How can a binder cover nonpolar side chains and satisfy exposed backbone when both lie among acidic residues? That is the problem at this largely helical site on the HicB-like antitoxin of toxin-antitoxin system domain-containing protein from Candidatus Shapirobacteria. The binder is a nanobody, numbered sequentially along its chain. Every structure and binding outcome here is computed, not measured.

Target: MVNQSFKIILEQDEDGVFVASVPAVPGCFAEGKTYEKVMENIKEALSLCLDVANKDKDYHAKIDWSDGNKSKFFGIVNLNMPMLAC

Starting nanobody: QVQLQESGGGLVQAGGSLRLSCAASERLSSSFIVGWFRQGPGKEREFAAAISWGGGKTYYADSVKGRFTISRDNDKNTVYLQMNSLKPDDTAVYYCAAGDLRGGGFTLSPRYIDYWGQGTQVTVSS

This is the structural model for those sequences.
């Protein structure tokens, strides 16, 4: 009934590879050579992690489920990058 | 410490099938994700398929979707990769991979994988 949402941190390493993580969900990471691919991969990684949480109570307890029910907006922006416009 | 041992690799004609197995050295908890990566000649190691150990949820790379099937047998501590309609581009060393989400993690990339097998060679002749 209620949709569960999670914040994602997206970074790009020195080789240009995108790396995504879900801070509220331990062990949930993905990477991709494009923004579109990493976003697809992190969704699937999260889906696998949530399936594990559904079957393992100890892992379920490690997830911060409060993110999904808060209306708070949170953004991370690197404003000092000479090649970025925010 | 989990040790992973692959088997089932070999030489096969294009269009053929192979079944890979990966046995874990100890019982895996429901917090594990297990999967397969592959590394073709001159390529980086890439994700192929994954399954959650407890729930059996699967995910596949686009390049193998519809042709490969991952499954597991919790009682035998074994994960399988059924590879059908094989193409020469499927030629690679196939690595079993596992991660415990409570301790480290499992990703759709090789970056954050807790445990790797030694790899098994699959060669698809044209």

Each mutant is compared with the parent, the best design so far.

## Mutant 1: T107M

In CDR3, T107 rests against target F29. What does a longer methionine do here?

Result: Predicted binding is about the same, and the parent stays. M107 reaches target G27 and C28 as well as F29, without evident benefit.

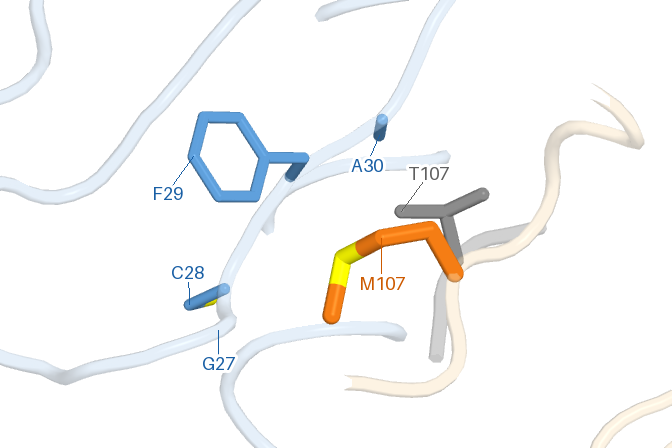
T107M near target G27, C28 and F29, with the old side chain gray, the new one orange and target residues blue. Only one of the repeated predictions is pictured each time, with dashes for its possible hydrogen bonds; some don't hold up in repeat predictions, and the text doesn't count them.

## Mutant 2: S30V, G56A, K57R, Y59E

Binder S30 hydrogen-bonds to target D56, and G56 grazes target D51. K57 hydrogen-bonds to target S47, while binder Y59 lies against target E44 and L48. How do these CDR1 and CDR2 changes fare?

Result: The mutant is predicted to bind worse and cannot be placed reliably. A glutamate beside target E44 may be repelled, but no change is isolated.

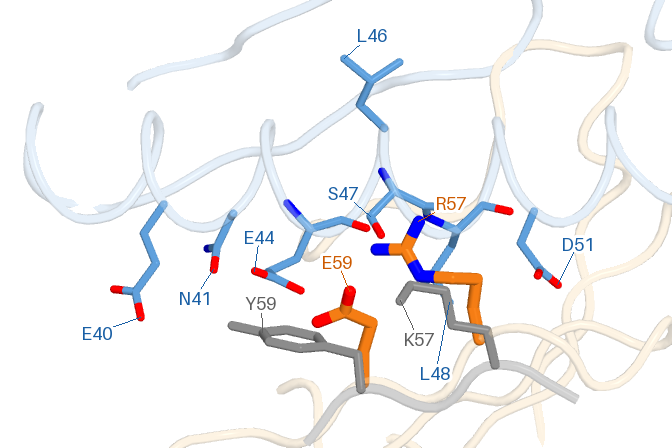
K57R and Y59E, overlaid on the parent's pose, near target E44, S47, L48 and D51.

## Mutant 3: S30Q, G104H, F106Y, R111W

S30 bonds to target D56. In CDR3, G104 and F106 skim target G27 and F29, and R111 forms salt bridges with target D13 and E31. What follows from enlarging all four?

Result: A weaker binder is expected, with an uncertain pose. Crowding is possible, though no dependable contacts show it.

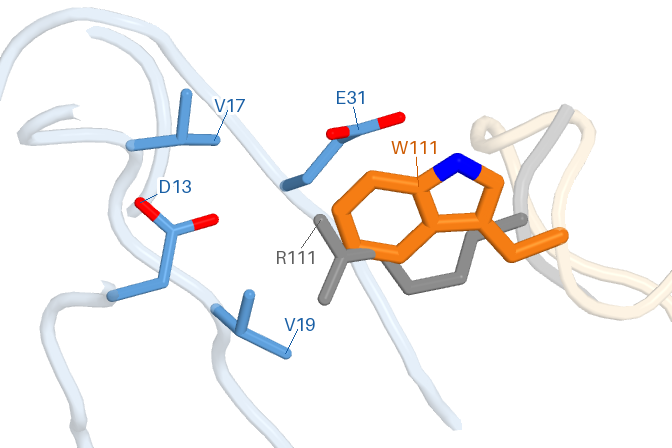
R111W near target D13, V17, V19 and E31.

## Mutant 4: K57R, L101A

K57 lies along target S47 and D51, and L101 of CDR3 nestles among target G27, C49, V52 and Y59. What happens with arginine and alanine?

Result: Predicted binding is worse, and the placement is unresolved. Alanine may leave the nonpolar pocket underfilled, although K57R could contribute.

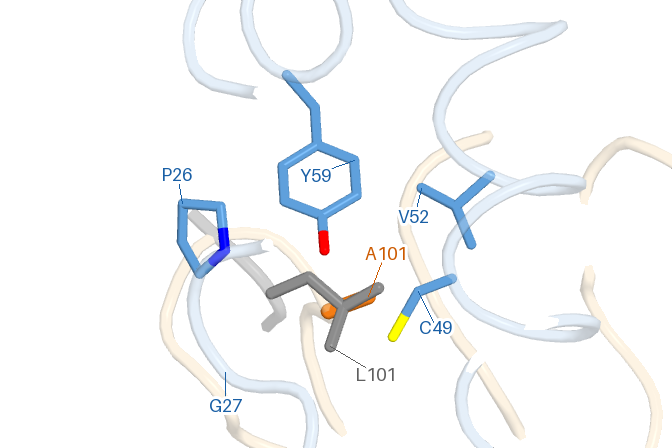
L101A near target G27, C49, V52 and Y59.

## Mutant 5: S30D, L101F

S30 bonds to target D56, and L101 occupies the pocket beside target V52. How do an acid and an aromatic ring compare?

Result: This mutant is expected to be a weaker binder, and no trustworthy pose emerges. D30 may repel target D56, or F101 may fit the pocket poorly.

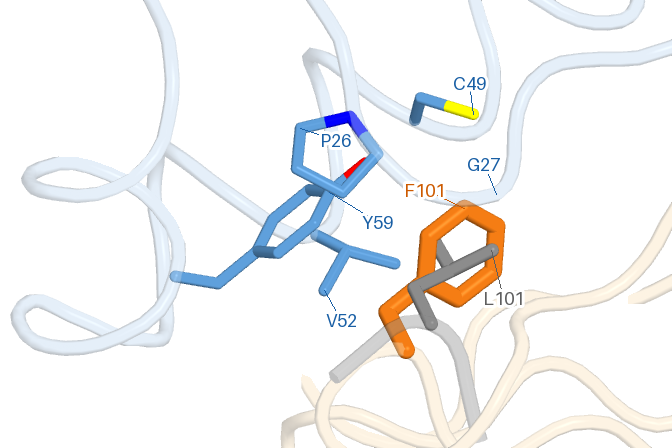
L101F near target G27, C49, V52 and Y59.

## Mutant 6: Y59S

Binder Y59, in CDR2, leans on target E44 and L48. What comes of shrinking it to serine?

Result: The mutant is predicted to bind better and becomes the parent. S59 keeps contact with target L48 and hydrogen-bonds to E44. A side chain slimmer than tyrosine probably sits more comfortably against this helix, and the new bond may help.

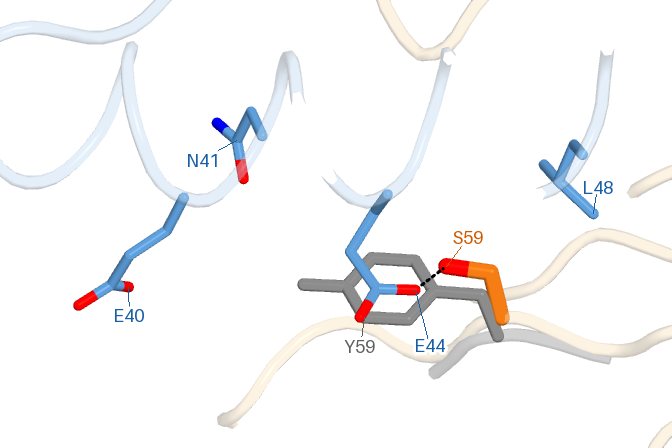
Y59S near target E44 and L48.

## Mutant 7: T107Q

T107 touches the ring of target F29. What does a longer side chain ending in an amide do?

Result: Worse binding is predicted, so threonine stays. Q107 retains the ring contact and hydrogen-bonds to the backbone of target G27 and F29. These contacts do not explain the loss, though removing water from the amide might cost more than the bonds repay.

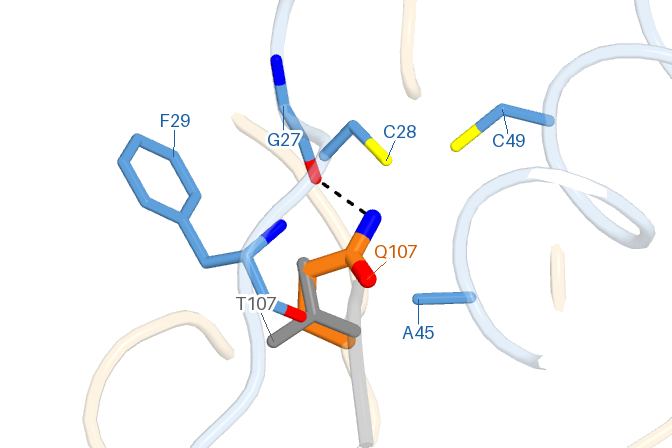
T107Q near target G27, F29, A45 and C49.

## Mutant 8: S52T, R102L, F106I, P110R

S52 of CDR2 hydrogen-bonds to target D51. In CDR3, R102 pairs with target D58 and touches target Y59, while F106 and P110 only brush target G27 and E31, respectively. What is the combined effect?

Result: A stronger binder is expected, and all four changes enter the parent. T52 keeps its bond and adds packing against target L48 and V52. L102 gives up the salt bridge but lies against target D58, Y59 and K62. I106 meets target F29, and R110 forms a salt bridge with target E31.

Nearby, T107 gains hydrogen bonds to the backbone of target G27, while some CDR3 packing is lost. Better nonpolar fit and a resettled loop may explain the gain, but no single change can be credited.

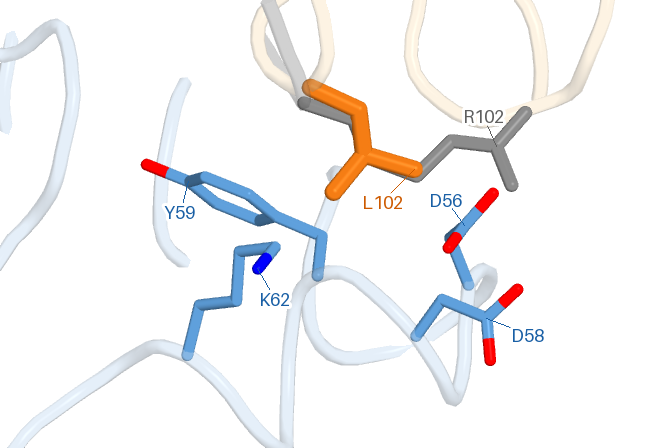
R102L near target D58, Y59 and K62.

## Mutant 9: T58I, S59M, G105A, R110L

T58 and G105 lightly touch target L48 and G27, respectively. S59 bonds to target E44, and R110 pairs with target E31. What if all four become more hydrophobic?

Result: The mutant is predicted to bind about as well as the parent, which is retained. M59 rests on target E44 and L48, L110 has no lasting contact, and I58 and A105 remain peripheral. The lost polar interactions seem either dispensable or offset by packing.

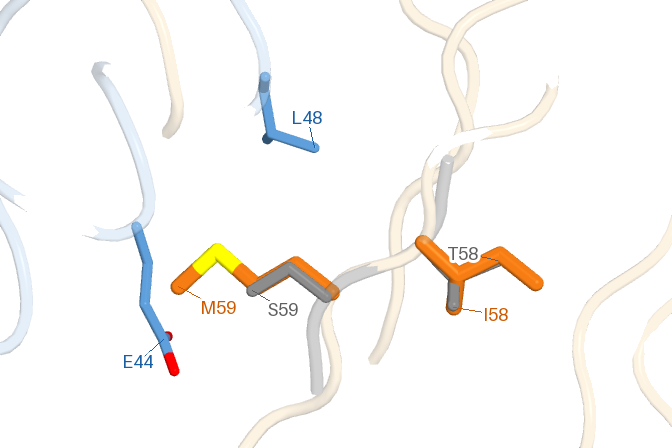
S59M and T58I near target E44 and L48.

## Mutant 10: I106L, D114G

I106 sits against target F29, whereas D114, late in CDR3, has no consistent target partner. How do leucine and glycine fare?

Result: Predicted binding is far worse. Neither new residue holds a target contact, and T107 loses its hydrogen bond to the backbone of target F29. Isoleucine's branching may help position the loop, although glycine could also alter its shape.

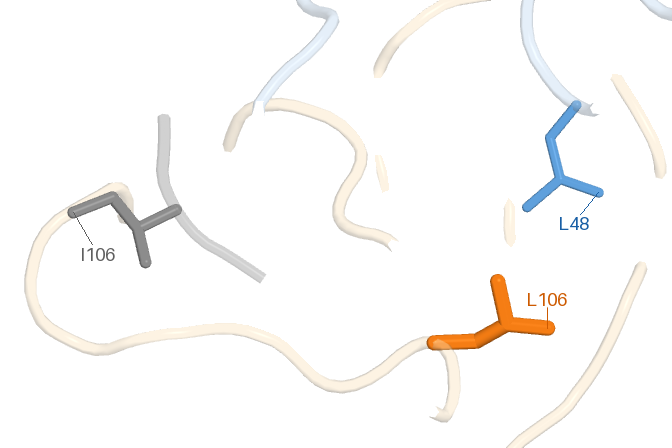
I106L near target L48, with the parent overlaid on the mutant's pose.

## Mutant 11: R111L

R111 forms salt bridges with target D13 and E31. What happens when leucine removes its charge?

Result: Predicted binding is essentially unchanged, and the parent stays. L111 only grazes target E31. These salt bridges may add little net benefit, perhaps because water competes for the charges.

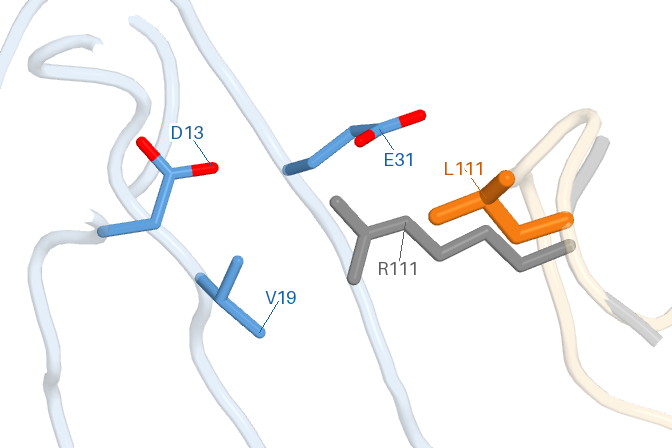
R111L near target D13, V19 and E31.

## Mutant 12: T107M

In the current parent, T107 hydrogen-bonds to the backbone of target G27 and F29 and touches A45 and C49. How does methionine behave in this setting?

Result: The mutant is expected to bind about equally well and is not carried forward. M107 makes no persistent contact, but I106, L108 and S109 gain packing on target G27, N41 and E31, respectively. These neighbours may compensate.

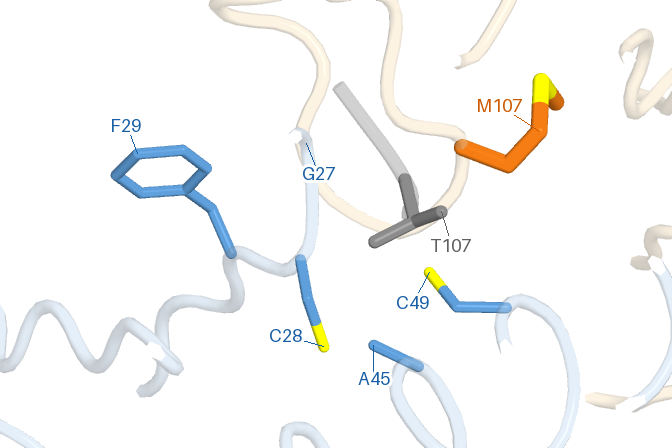
T107M near target G27, F29, A45 and C49.

## Mutant 13: A50L, L101S

A50 of CDR2 just reaches target L48, while L101 contacts target G27, C49, V52 and Y59. What follows from enlarging one and making the other small and polar?

Result: The mutant is expected to be a weaker binder. L50 packs against target L48, but S101 keeps only target Y59, and T107 loses its bonds to target G27. As with alanine, an underfilled pocket is a plausible cause.

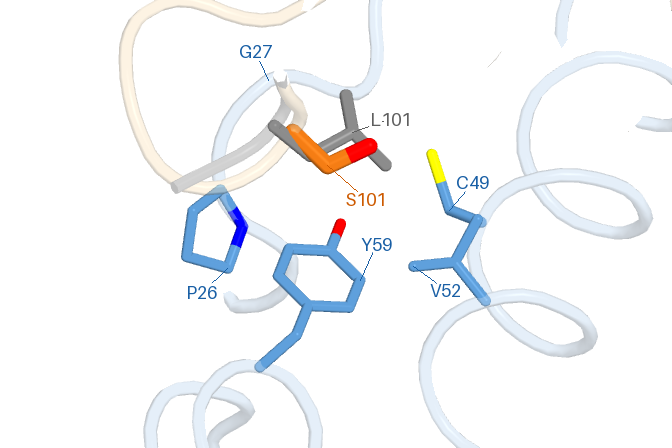
L101S near target G27, C49, V52 and Y59.

## Mutant 14: I33F, G56E

I33 of CDR1 covers target L48 and V52, and G56 lies at the edge of target D51. What do a ring and a carboxylate do?

Result: A far weaker binder is expected. F33 holds no stable contact, and E56 pairs with target K55 but sits close to the acidic D51. Lost nonpolar packing and charge repulsion could both contribute.

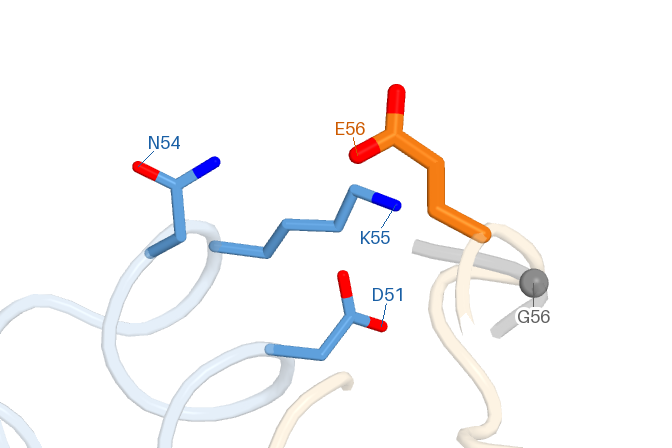
G56E near target D51, N54 and K55.

## Mutant 15: S30K, F32H, T52G, L102I

S30 bonds to target K55 and D56, and F32 skims target V52. T52 contacts target L48, D51 and V52, while L102 lies on target D58, Y59 and K62. How do changes across all three CDRs fare?

Result: The mutant is predicted to bind far worse, with no reliable placement. Removing the T52 side chain plausibly costs both packing and a hydrogen bond, but the other changes may matter too.

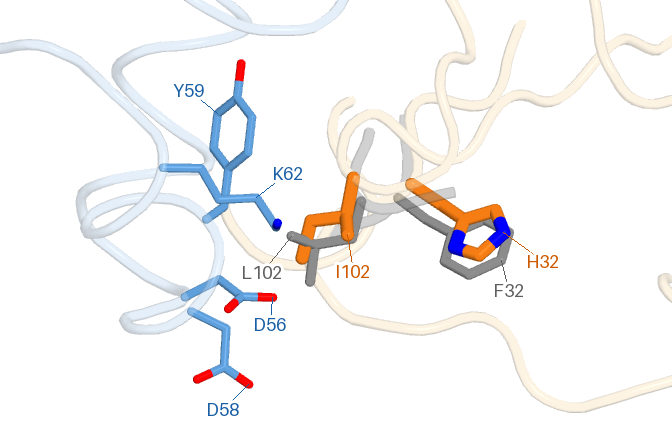
L102I and F32H, shown with target D56, D58, Y59 and K62.

## Mutant 16: R111L, D114G

R111 pairs with target D13 and E31, while D114 makes no sustained target contact. What happens when these two changes are combined?

Result: Better binding is predicted, and both are kept. Neither new residue steadily touches the target, but R110 gains packing on target E31 and now pairs with both D13 and E31. Since R111L alone is neutral, D114G appears to help in this background, though it accompanies a large loss with I106L. Glycine may let the loop settle differently, which the contacts cannot establish.

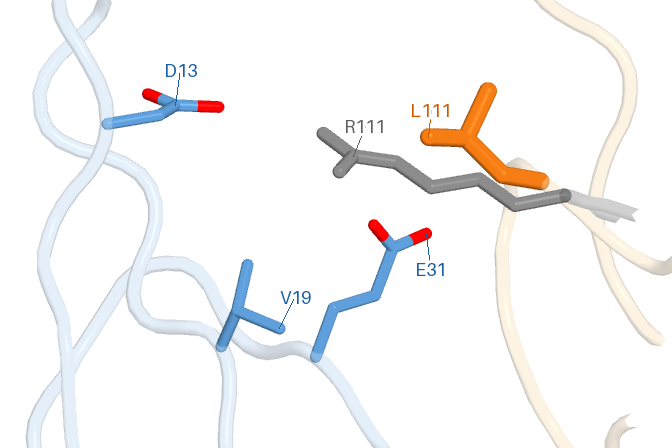
R111L near target D13, V19 and E31.

## What this target wants

Mutant 16 is the best design overall and is predicted to bind far better than the start, with a confidently modelled interface. It carries S52T, Y59S, R102L, F106I, P110R, R111L and D114G.

Final nanobody: QVQLQESGGGLVQAGGSLRLSCAASERLSSSFIVGWFRQGPGKEREFAAAITWGGGKTSYADSVKGRFTISRDNDKNTVYLQMNSLKPDDTAVYYCAAGDLLGGGITLSRLYIGYWGQGTQVTVSS

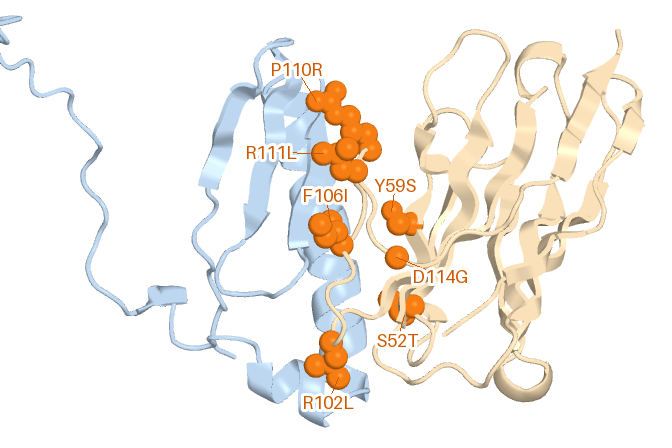
The final complex, with the target pale blue, the binder pale orange and side chains that differ from the start as orange spheres.

The predictions favor medium-sized aliphatic side chains over the target's nonpolar surface: binder I33 on target L48 and V52, L101 among target C49, V52 and Y59, L102 along target Y59, I106 on target F29, and L108 on target A45 and L48. Most of this evidence comes from combined changes, and L108 is never varied.

Around that core, they favor small hydroxyl residues, with binder S30, T52 and S59 bonding to target D56, D51 and E44, respectively. K57 bonds to target S47, and T107 to the backbone of target G27 and F29, although methionine is tolerated at 107. One arginine, R110, appears sufficient for target D13 and E31.

The predictions argue against shrinking L101, stripping T52 of its side chain, or placing aromatic rings at binder positions 33 and 101. They also disfavor glutamine at 107, probably leucine at 106, and new acids at binder positions 30, 56 and 59, close to the target's own carboxylates.